# Binder design review: a DUF2489 domain-containing protein

Target, a DUF2489 domain-containing protein from Gammaproteobacteria: MNASERKNITNLAQKIIDGSINIIEGCRQISSLKIEKEMRDNSDFLIIRGFESETDEYPLGIVRKNYNQESLRKLDKEIMTYLNESKPVILEACKNLIKKYGNSNV

Starting minibinder: LIEYLREIRELIRELEEEPSPEAIEKARELLRVLRREFREAALKYQDDKNDDNKKEMQVLFGLIELAEEILRIYEKKMRERN

Co-folded model of the target and the binder:
């Protein structure tokens, strides 16, 4: 994996940890990165991909215009419960990715 | 785990026939179950990082990918039949 790919992963992971990106959006961006097969089987990357899979249908951004307000409120409430349960797992995975790819000086 | 493979094989057989709302719902329910199992496997792996726990995550994620692909095909076929 090249230095640019390592920086993309660690930058996104750090933004998730800092709260500077929506955690669902951040995991979607990490999951969409074009990386080598061996990285795709990385356990922390799999954890993030699994979270992305479970949240795939949650509306973010412009697609929210396709939903009525009552439906959005119900979806937002359901996702908040899920996020409270999943956030520690995702944050640990992000920290591990930074540790593995952010400190590679060789 | 064998039971999820059997369920996936049954869903694949149903793809050879005209898809139905019932088949779509079966695929959606399987996907929900697999996602829950993966989440539990992820917690287990983070608590005890060994090869067996890692393989469990890998297998469950592969099953999630299969279920997602099956569901995508069902939904496409339903649109084409209308």
């Amino acid at each position: 994996m090249n230095a640019s790919e390592r920086k993309n992963i660690t930058n996104l992971a750090q933004k998730i940890i800092d709260g500077s990106i929506n955690i669902i959006e951040g995991c979607r961006q990490i999951s969409s990165l074009k990386i080598e097969k061996e990285m795709r089987d990385n356990s922390d990357f799999l954890i993030i991909r699994g979270f992305e899979s479970e949240t795939d249908e949650y509306p973010l951004g412009i697609v929210r215009k396709n939903y009525n307000q009552e439906s959005l409120r119900k979806l937002d409430k359901e996702i908040m419960t899920y996020l409270n349960e999943s956030k520690p797992v995702i944050l640990e995975a992000c920290k591990n990715l930074i540790k593995k790819y952010g400190n590679s000086n060789v | 785990l064998i039971e999820y493979l059997r369920e996936i094989r049954e869903l694949i057989r149903e793809l050879e026939e005209e898809p139905s709302p019932e088949a779509i719902e079966k695929a959606r329910e399987l996907l929900r179950v697999l996602r829950r199992e993966f989440r539990e496997a992820a917690l287990k792996y983070q608590d005890d990082k060994n090869d067996d726990n890692k393989k469990e995550m890998q297998v469950l994620f592969g099953l999630i990918e299969l279920a997602e692909e099956i569901l995508r095909i069902y939904e496409k076929k339903m649109r084409e039949r209308n």

All structures and binding outcomes here are computed predictions, with no experiment behind them.

## The contact faces of binder helices 2 and 3

The first candidate, Arg35Tyr + Gln46Ser + Met57Pro + Gln58Ile, has far weaker predicted binding than the starting design, our initial reference. It finds no reliable pose. In the reference, binder Arg35 hydrogen-bonds to target Ser53, and binder Gln46 lies against target Ile47, Val89 and Glu92 while bonding to the Val89 backbone. Serine is probably too short for that job, and proline may distort helix 3.

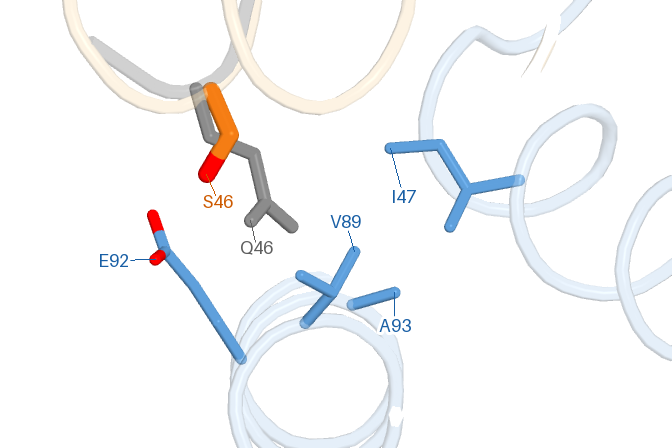
Gln46Ser overlaid on the reference pose near target Ile47, Val89, Glu92 and Ala93, with the old side chain gray, the new one orange and target residues blue. Only one of the repeated predictions is pictured each time, with dashes for its possible hydrogen bonds; the description keeps to bonds found in a majority of the models.

With Glu29Asp + Lys54Glu + Met57Leu, computed binding holds about level, and the reference stays. Binder Glu54 gains a hydrogen bond to target Ser43, which the lysine only grazed, but binder Tyr45 loses its own, so the two may cancel. Leucine covers target Ser43 and Ile47 as methionine does, and position 29 has no lasting contact either way.

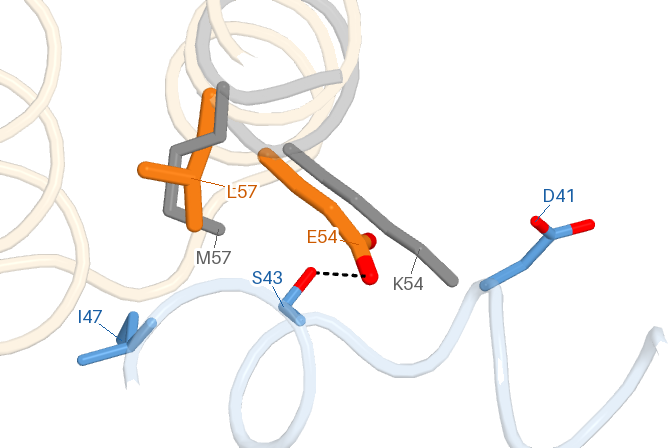
Met57Leu and Lys54Glu beside target Asp41, Ser43 and Ile47.

Arg35Phe + Ala42Tyr + Leu43Ile + Gln46Arg makes predicted binding weaker. The pose shifts, perhaps to accommodate the tyrosine, which hydrogen-bonds to target Asp44 and Asn96. Phenylalanine cannot keep the bonds to target Ser53, the new arginine retains only target Glu92, and isoleucine hardly reaches target Val89. The added contacts apparently do not repay those losses.

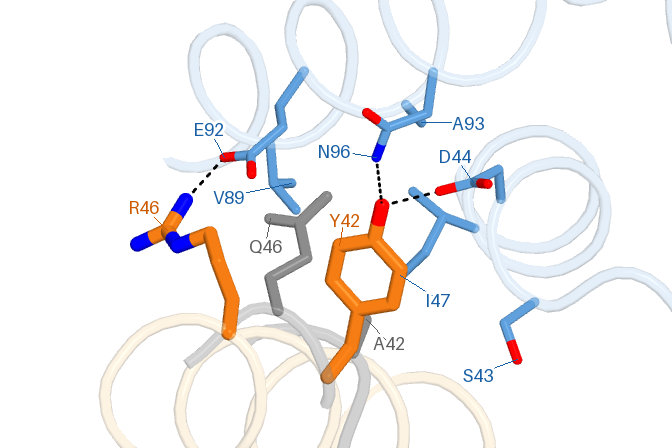
Ala42Tyr and Gln46Arg among target Ser43, Asp44, Ile47, Val89, Glu92 and Asn96.

Computed binding goes down with Gln46Met + Lys49Arg + Glu68Met. Binder Arg49 adds a salt bridge to target Asp44 while keeping the one to Glu92. However, the methionines give up hydrogen bonds to the target's Val89 backbone and Ser53, and binder Ala42 and Leu43 lose their hydrophobic contacts. An extra surface charge pair seems a poor exchange for that fit.

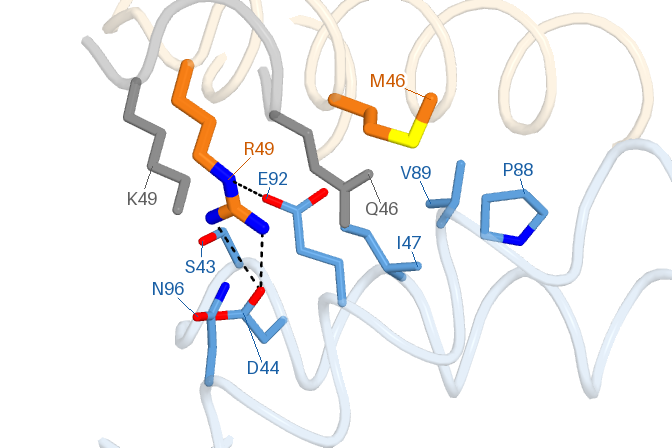
Gln46Met and Lys49Arg near target Asp44, Ile47, Val89 and Glu92.

## The helix from target Leu46 to Glu54 and its neighbors

For Arg35Lys + Leu43Met + Phe61Asp + Glu65Ala, predicted binding is much weaker. Binder Asp61 takes over the salt bridge to target Arg49 from Glu65, but the ring that covered target Leu46, Arg49 and Gly50 is gone. Lysine pairs with target Asp56 and keeps only the backbone bond at Ser53. Binder Met43 leaves target Val89, and Gln46 loses its bond there. Again, new polar contacts seem unable to replace close packing.

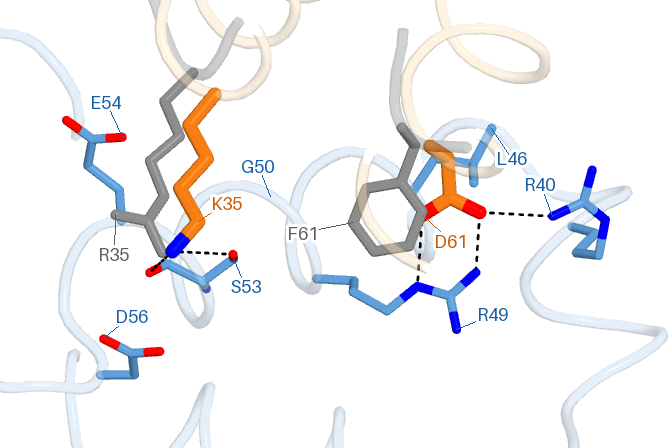
Arg35Lys and Phe61Asp with target Leu46, Arg49, Gly50, Ser53, Glu54 and Asp56.

Arg35Thr + Ala42Ser + Leu43Ile sends computed binding sharply down. Positions 42 and 43 still touch target Ile47 and Val89, but the short threonine bonds to target Glu54 instead of Ser53. Losing Ser53 is the visible change, although a hydroxyl against the hydrophobic Ile47 may also cost something.

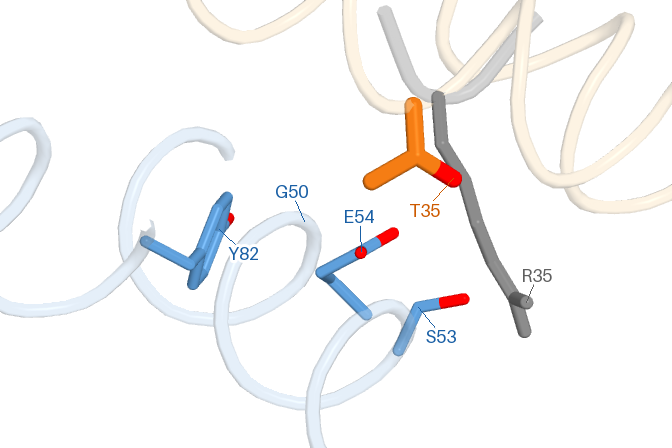
Arg35Thr beside target Gly50, Ser53, Glu54 and Tyr82.

Predicted binding falls a long way with Arg35Gln + Phe38Thr + Lys54Arg + Ile64Gly, and no dependable pose emerges. In the reference, binder Phe38 spans target Leu46, Ile47 and Gly50, where the absence of a side chain leaves room for a ring. Threonine would probably leave that space empty, and glycine could loosen binder helix 3.

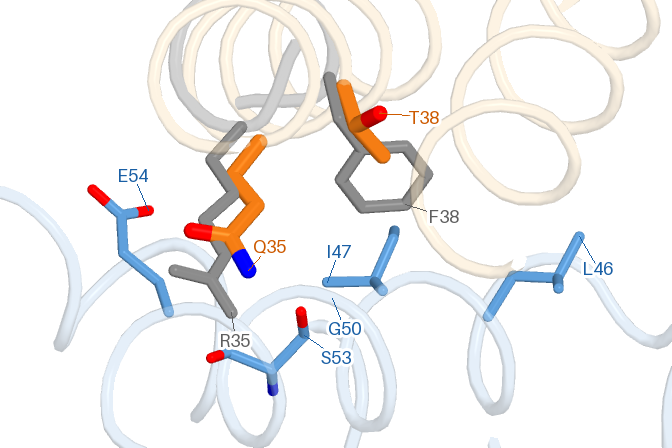
Phe38Thr and Arg35Gln placed on the reference pose, with target Leu46, Ile47, Gly50, Ser53 and Glu54.

Next, Ile12Ala + Arg39Phe + Met57Phe + Phe61Glu gives far weaker predicted binding. With no settled pose, the causes are guesses. Rigid rings replace flexible chains that rested on target Tyr82 and Ile47, and a charge replaces the ring over target Leu46. Binder Ile12 has no stable target contact, so any effect there is probably on the fold.

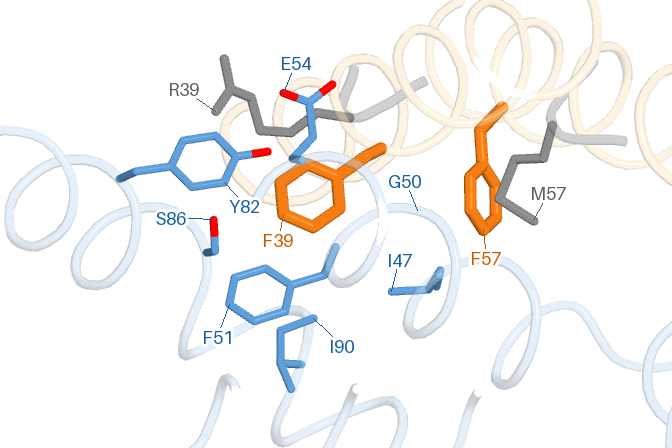
Arg39Phe and Met57Phe near target Ile47, Phe51, Glu54, Tyr82 and Ser86.

Computed binding drops steeply for Arg35Asn + Phe38Asp + Gln46Tyr, which also lacks a trustworthy pose. Aspartate would put a charge on the hydrophobic patch at target Leu46 and Ile47. Asparagine may fall short of target Ser53, and tyrosine may be too bulky beside target Val89.

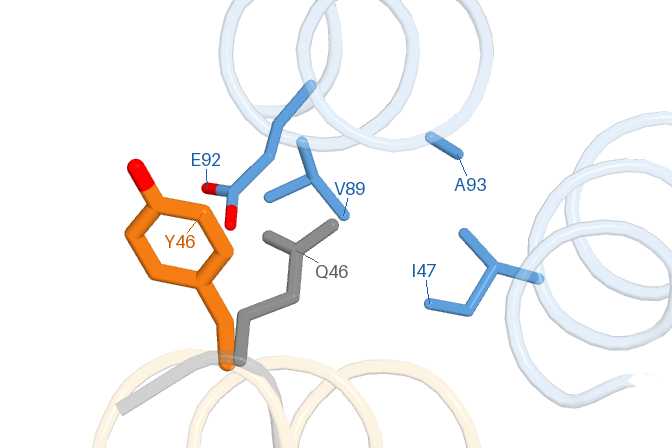
Gln46Tyr superimposed on the reference pose by target Ile47, Val89, Glu92 and Ala93.

Phe38His + Asn50Thr + Gln58Lys leaves predicted binding much weaker, with the pose unresolved. Binder Asn50 is a loop residue without a regular target partner, while Gln58 rests on target Leu46. Histidine keeps a ring at 38, but a smaller and more polar one, which may suit the hydrophobic patch poorly.

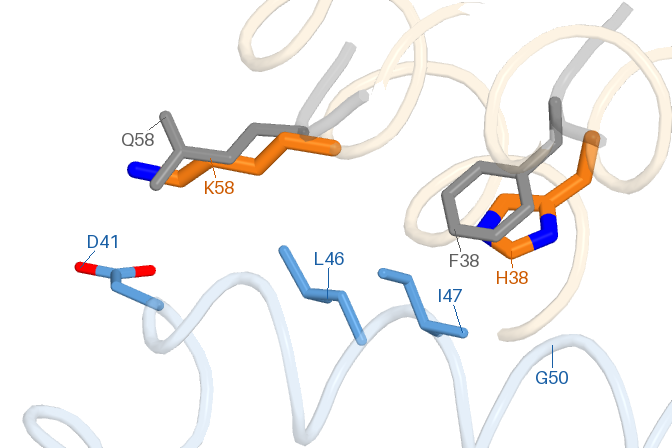
Phe38His and Gln58Lys with target Asp41, Leu46, Ile47 and Gly50.

## The edges at target Ser43, Ser53 and Tyr82

Under Arg35Gln + Tyr45Gln + Lys49His + Glu68Phe, computed binding goes far down. Binder Gln35 only leans on target Glu54, and Phe68 touches target Ser53 but cannot hydrogen-bond to it. At the other end, the bond to target Ser43 and the salt bridge to target Glu92 disappear. The interface thus loses polar anchors at both edges, a likely reason for the drop.

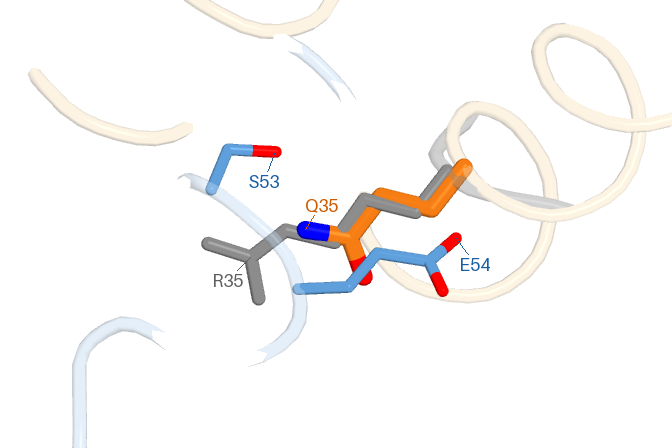
Arg35Gln next to target Ser53 and Glu54.

Predicted binding is far weaker for Arg39Val + Tyr45Ala + Glu65Val, and the model cannot place it with confidence. These swaps shorten side chains that reached target Tyr82, Ser43 and Arg49, respectively. Valine also favors helices less than the residues it replaces.

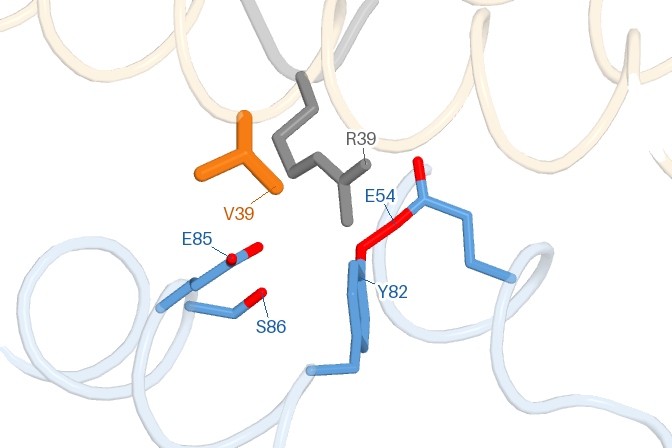
Arg39Val near target Glu54, Tyr82, Glu85 and Ser86.

With Arg35Gln + Lys54Glu + Met57Leu, predicted binding is stronger, and this candidate becomes the reference, with all three swaps carried forward. Binder Gln35 hydrogen-bonds to both the backbone and side chain of target Ser53 and rests on target Glu54, as arginine did. Binder Glu54 again replaces Tyr45 in bonding to target Ser43, and Leu57 keeps methionine's contacts.

The swaps at 54 and 57 were neutral alongside Glu29Asp, which points to Gln35 without strictly isolating it. The contacts do not explain the gain, though a shorter chain may be easier to hold still. Gln35 also appeared in two much weaker candidates, so any benefit seems to depend on its surroundings.

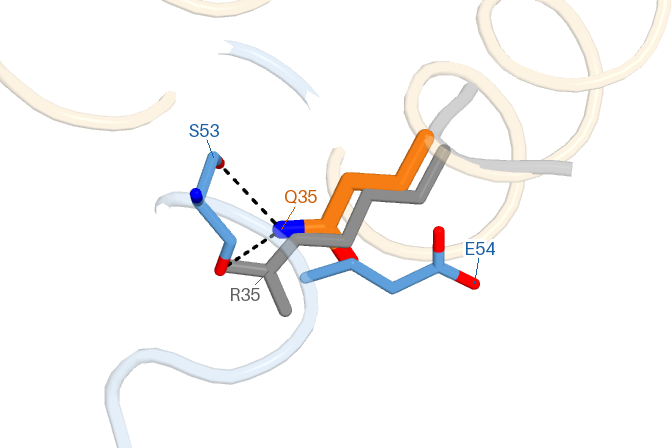
Arg35Gln with target Ser53 and Glu54.

Against the new reference, Leu31Ile + Leu57Val + Ile64Leu lowers computed binding greatly. Valine no longer reaches target Ile47. Positions 31 and 64 had only brushed target Ser53, yet binder Gln35 now loses its bonds to that serine, Phe38 leaves target Leu46, and Glu68 approaches the like charge of target Glu54. Even conservative swaps can apparently unseat neighboring contacts.

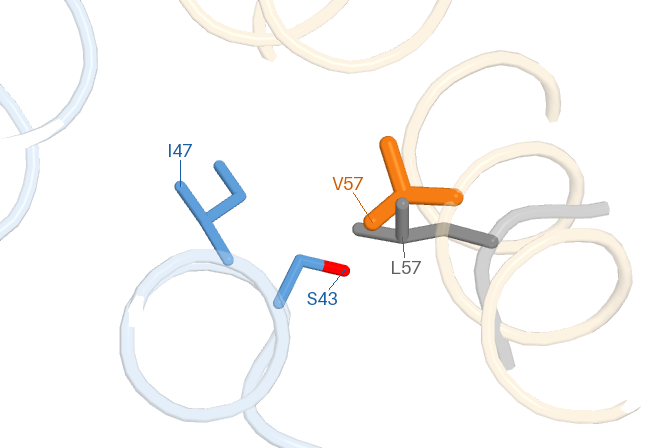
Leu57Val beside target Ser43 and Ile47.

## Around target Arg49 and the acidic rim

Computed binding goes up with Leu34Ile + Gln58Lys + Phe61Leu + Met78Tyr, and all four swaps pass into the new reference. Binder Leu61 keeps target Leu46 and Arg49 but releases Gly50. Binder Lys58 stays on target Leu46, without glutamine's bond to the target Asp41 backbone. Positions 34 and 78 make no sustained target contact.

Elsewhere, binder Arg28 gains a salt bridge to target Glu57, and binder Glu68 replaces Glu65 as the partner of target Arg49, despite coming close to target Glu52. The smaller residue at 61 may let the helices settle differently, but no single swap can be credited.

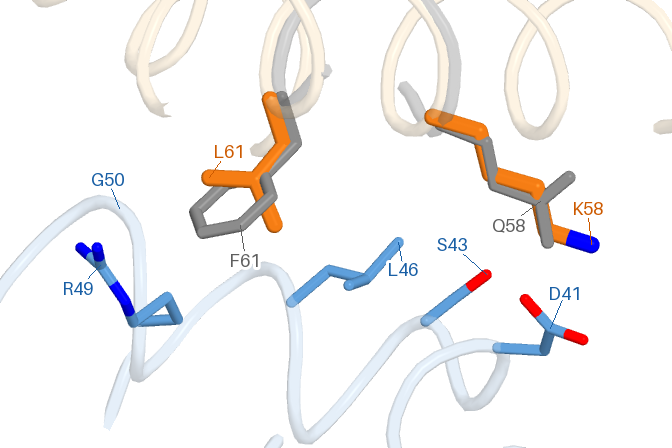
Phe61Leu and Gln58Lys among target Asp41, Ser43, Leu46, Arg49 and Gly50.

Phe38Asn + Leu43Pro + Ile64Lys has much weaker predicted binding and no convincing pose. Asparagine removes the ring from the target's Leu46, Ile47 and Gly50 patch. Proline replaces the leucine on target Val89 and probably disrupts helix 2, while lysine adds a charge near target Ser53.

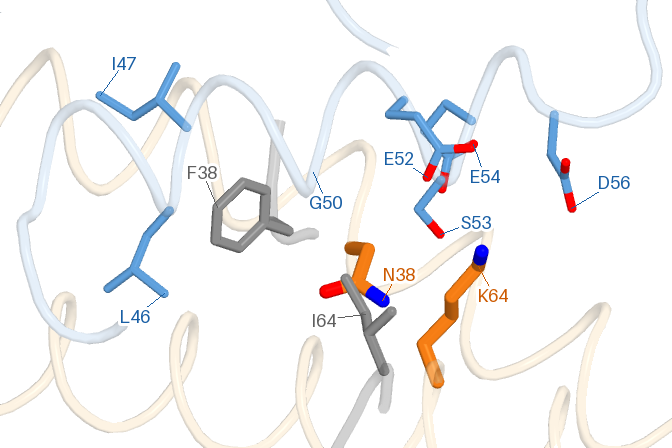
Phe38Asn and Ile64Lys with target Leu46, Ile47, Gly50, Glu52, Ser53 and Asp56.

Predicted binding weakens with Arg39Met + Gln46Lys + Leu61Trp. In the current reference, binder Arg39 forms salt bridges with target Glu54 and Glu85 as well as resting on Tyr82. Methionine trades those bridges for contact with target Phe51 and Ser86. Lysine pairs with target Glu92 but gives up Ile47 and the Val89 backbone bond. Tryptophan regains target Gly50, while binder Glu68 loses target Arg49. The added packing seems not to cover the lost polar contacts.

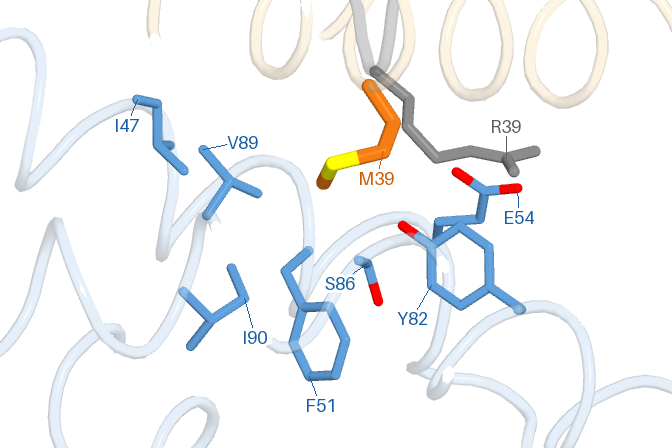
Arg39Met near target Phe51, Glu54, Tyr82 and Ser86.

For Arg28Ala + Arg39Lys + Gln46Asn + Glu68Asn, computed binding goes down heavily, leaving the pose uncertain. Positions 28 and 68 lose the charges that paired with target Glu57 and Arg49. Lysine stays positive but may not span target Glu54 and Glu85 as arginine's broad tip does, and asparagine may not reach the target Val89 backbone.

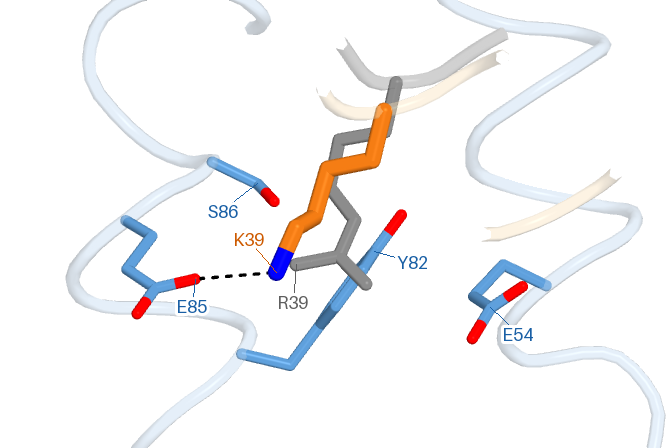
Arg39Lys beside target Glu54, Tyr82, Glu85 and Ser86.

Arg39Gln + Leu43Ala + Lys58Leu + Glu68Leu makes predicted binding far weaker, with no secure pose. Neutral residues at 39 and 68 cannot form the reference's salt bridges, and alanine offers target Val89 little surface. Leucine might suit target Leu46, but its effect cannot be separated from the rest.

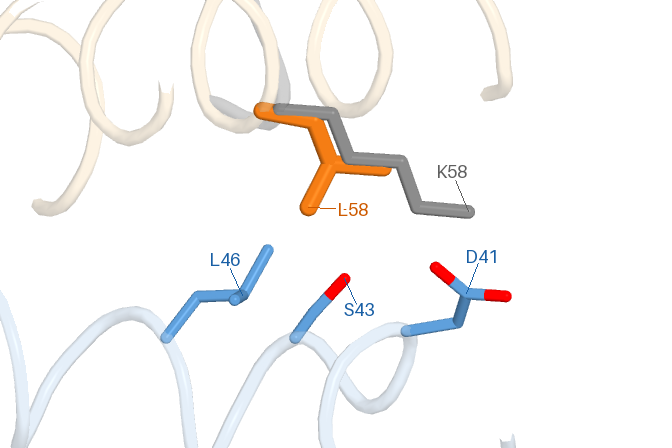
Lys58Leu laid over the reference pose near target Asp41, Ser43 and Leu46.

## The interface as a whole

The best design carries Leu34Ile + Arg35Gln + Lys54Glu + Met57Leu + Gln58Lys + Phe61Leu + Met78Tyr. Its predicted binding is far stronger than the starting design's, and its interface is modelled with confidence.

Its sequence is: LIEYLREIRELIRELEEEPSPEAIEKARELLRVIQREFREAALKYQDDKNDDNEKELKVLLGLIELAEEILRIYEKKYRERN

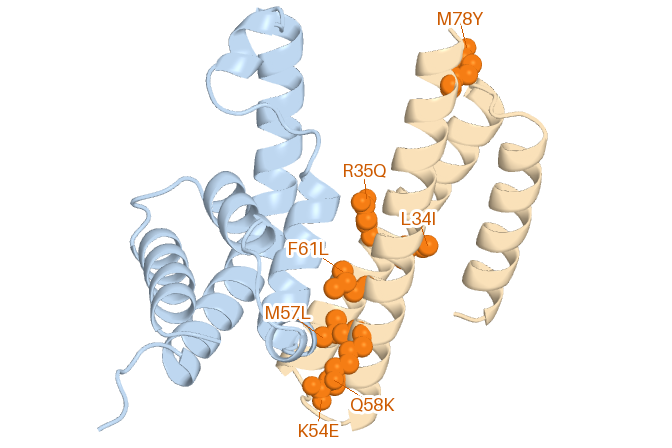
The whole complex, target pale blue and binder pale orange, with side chains that differ from the start as orange spheres.

Because every candidate combines swaps, the preferences at single positions are inferences. At the center, the predictions favor hydrophobic cover for target Leu46, Ile47, Gly50 and Val89: binder Phe38, a small Ala42, and leucines at 43, 57 and 61. Every candidate with a smaller, more polar residue at 38 loses its pose.

Around that center, they favor side chains long enough to make specific hydrogen bonds: binder Gln35 to target Ser53, Gln46 to the target Val89 backbone, and Glu54 to target Ser43, with Tyr45 packed alongside. At the rim they favor complementary charges, with binder Arg39 facing target Glu54 and Glu85, Arg28 facing Glu57, Lys49 facing Glu92, and Glu68 facing Arg49.

The predictions argue against proline or glycine in the contact helices, acidic residues at binder 38 or 61, and replacing Arg39 or Gln46. They also disfavor extra bulk or new salt bridges that come at the expense of the central packing or the hydrogen bonds to target Ser53 and Val89.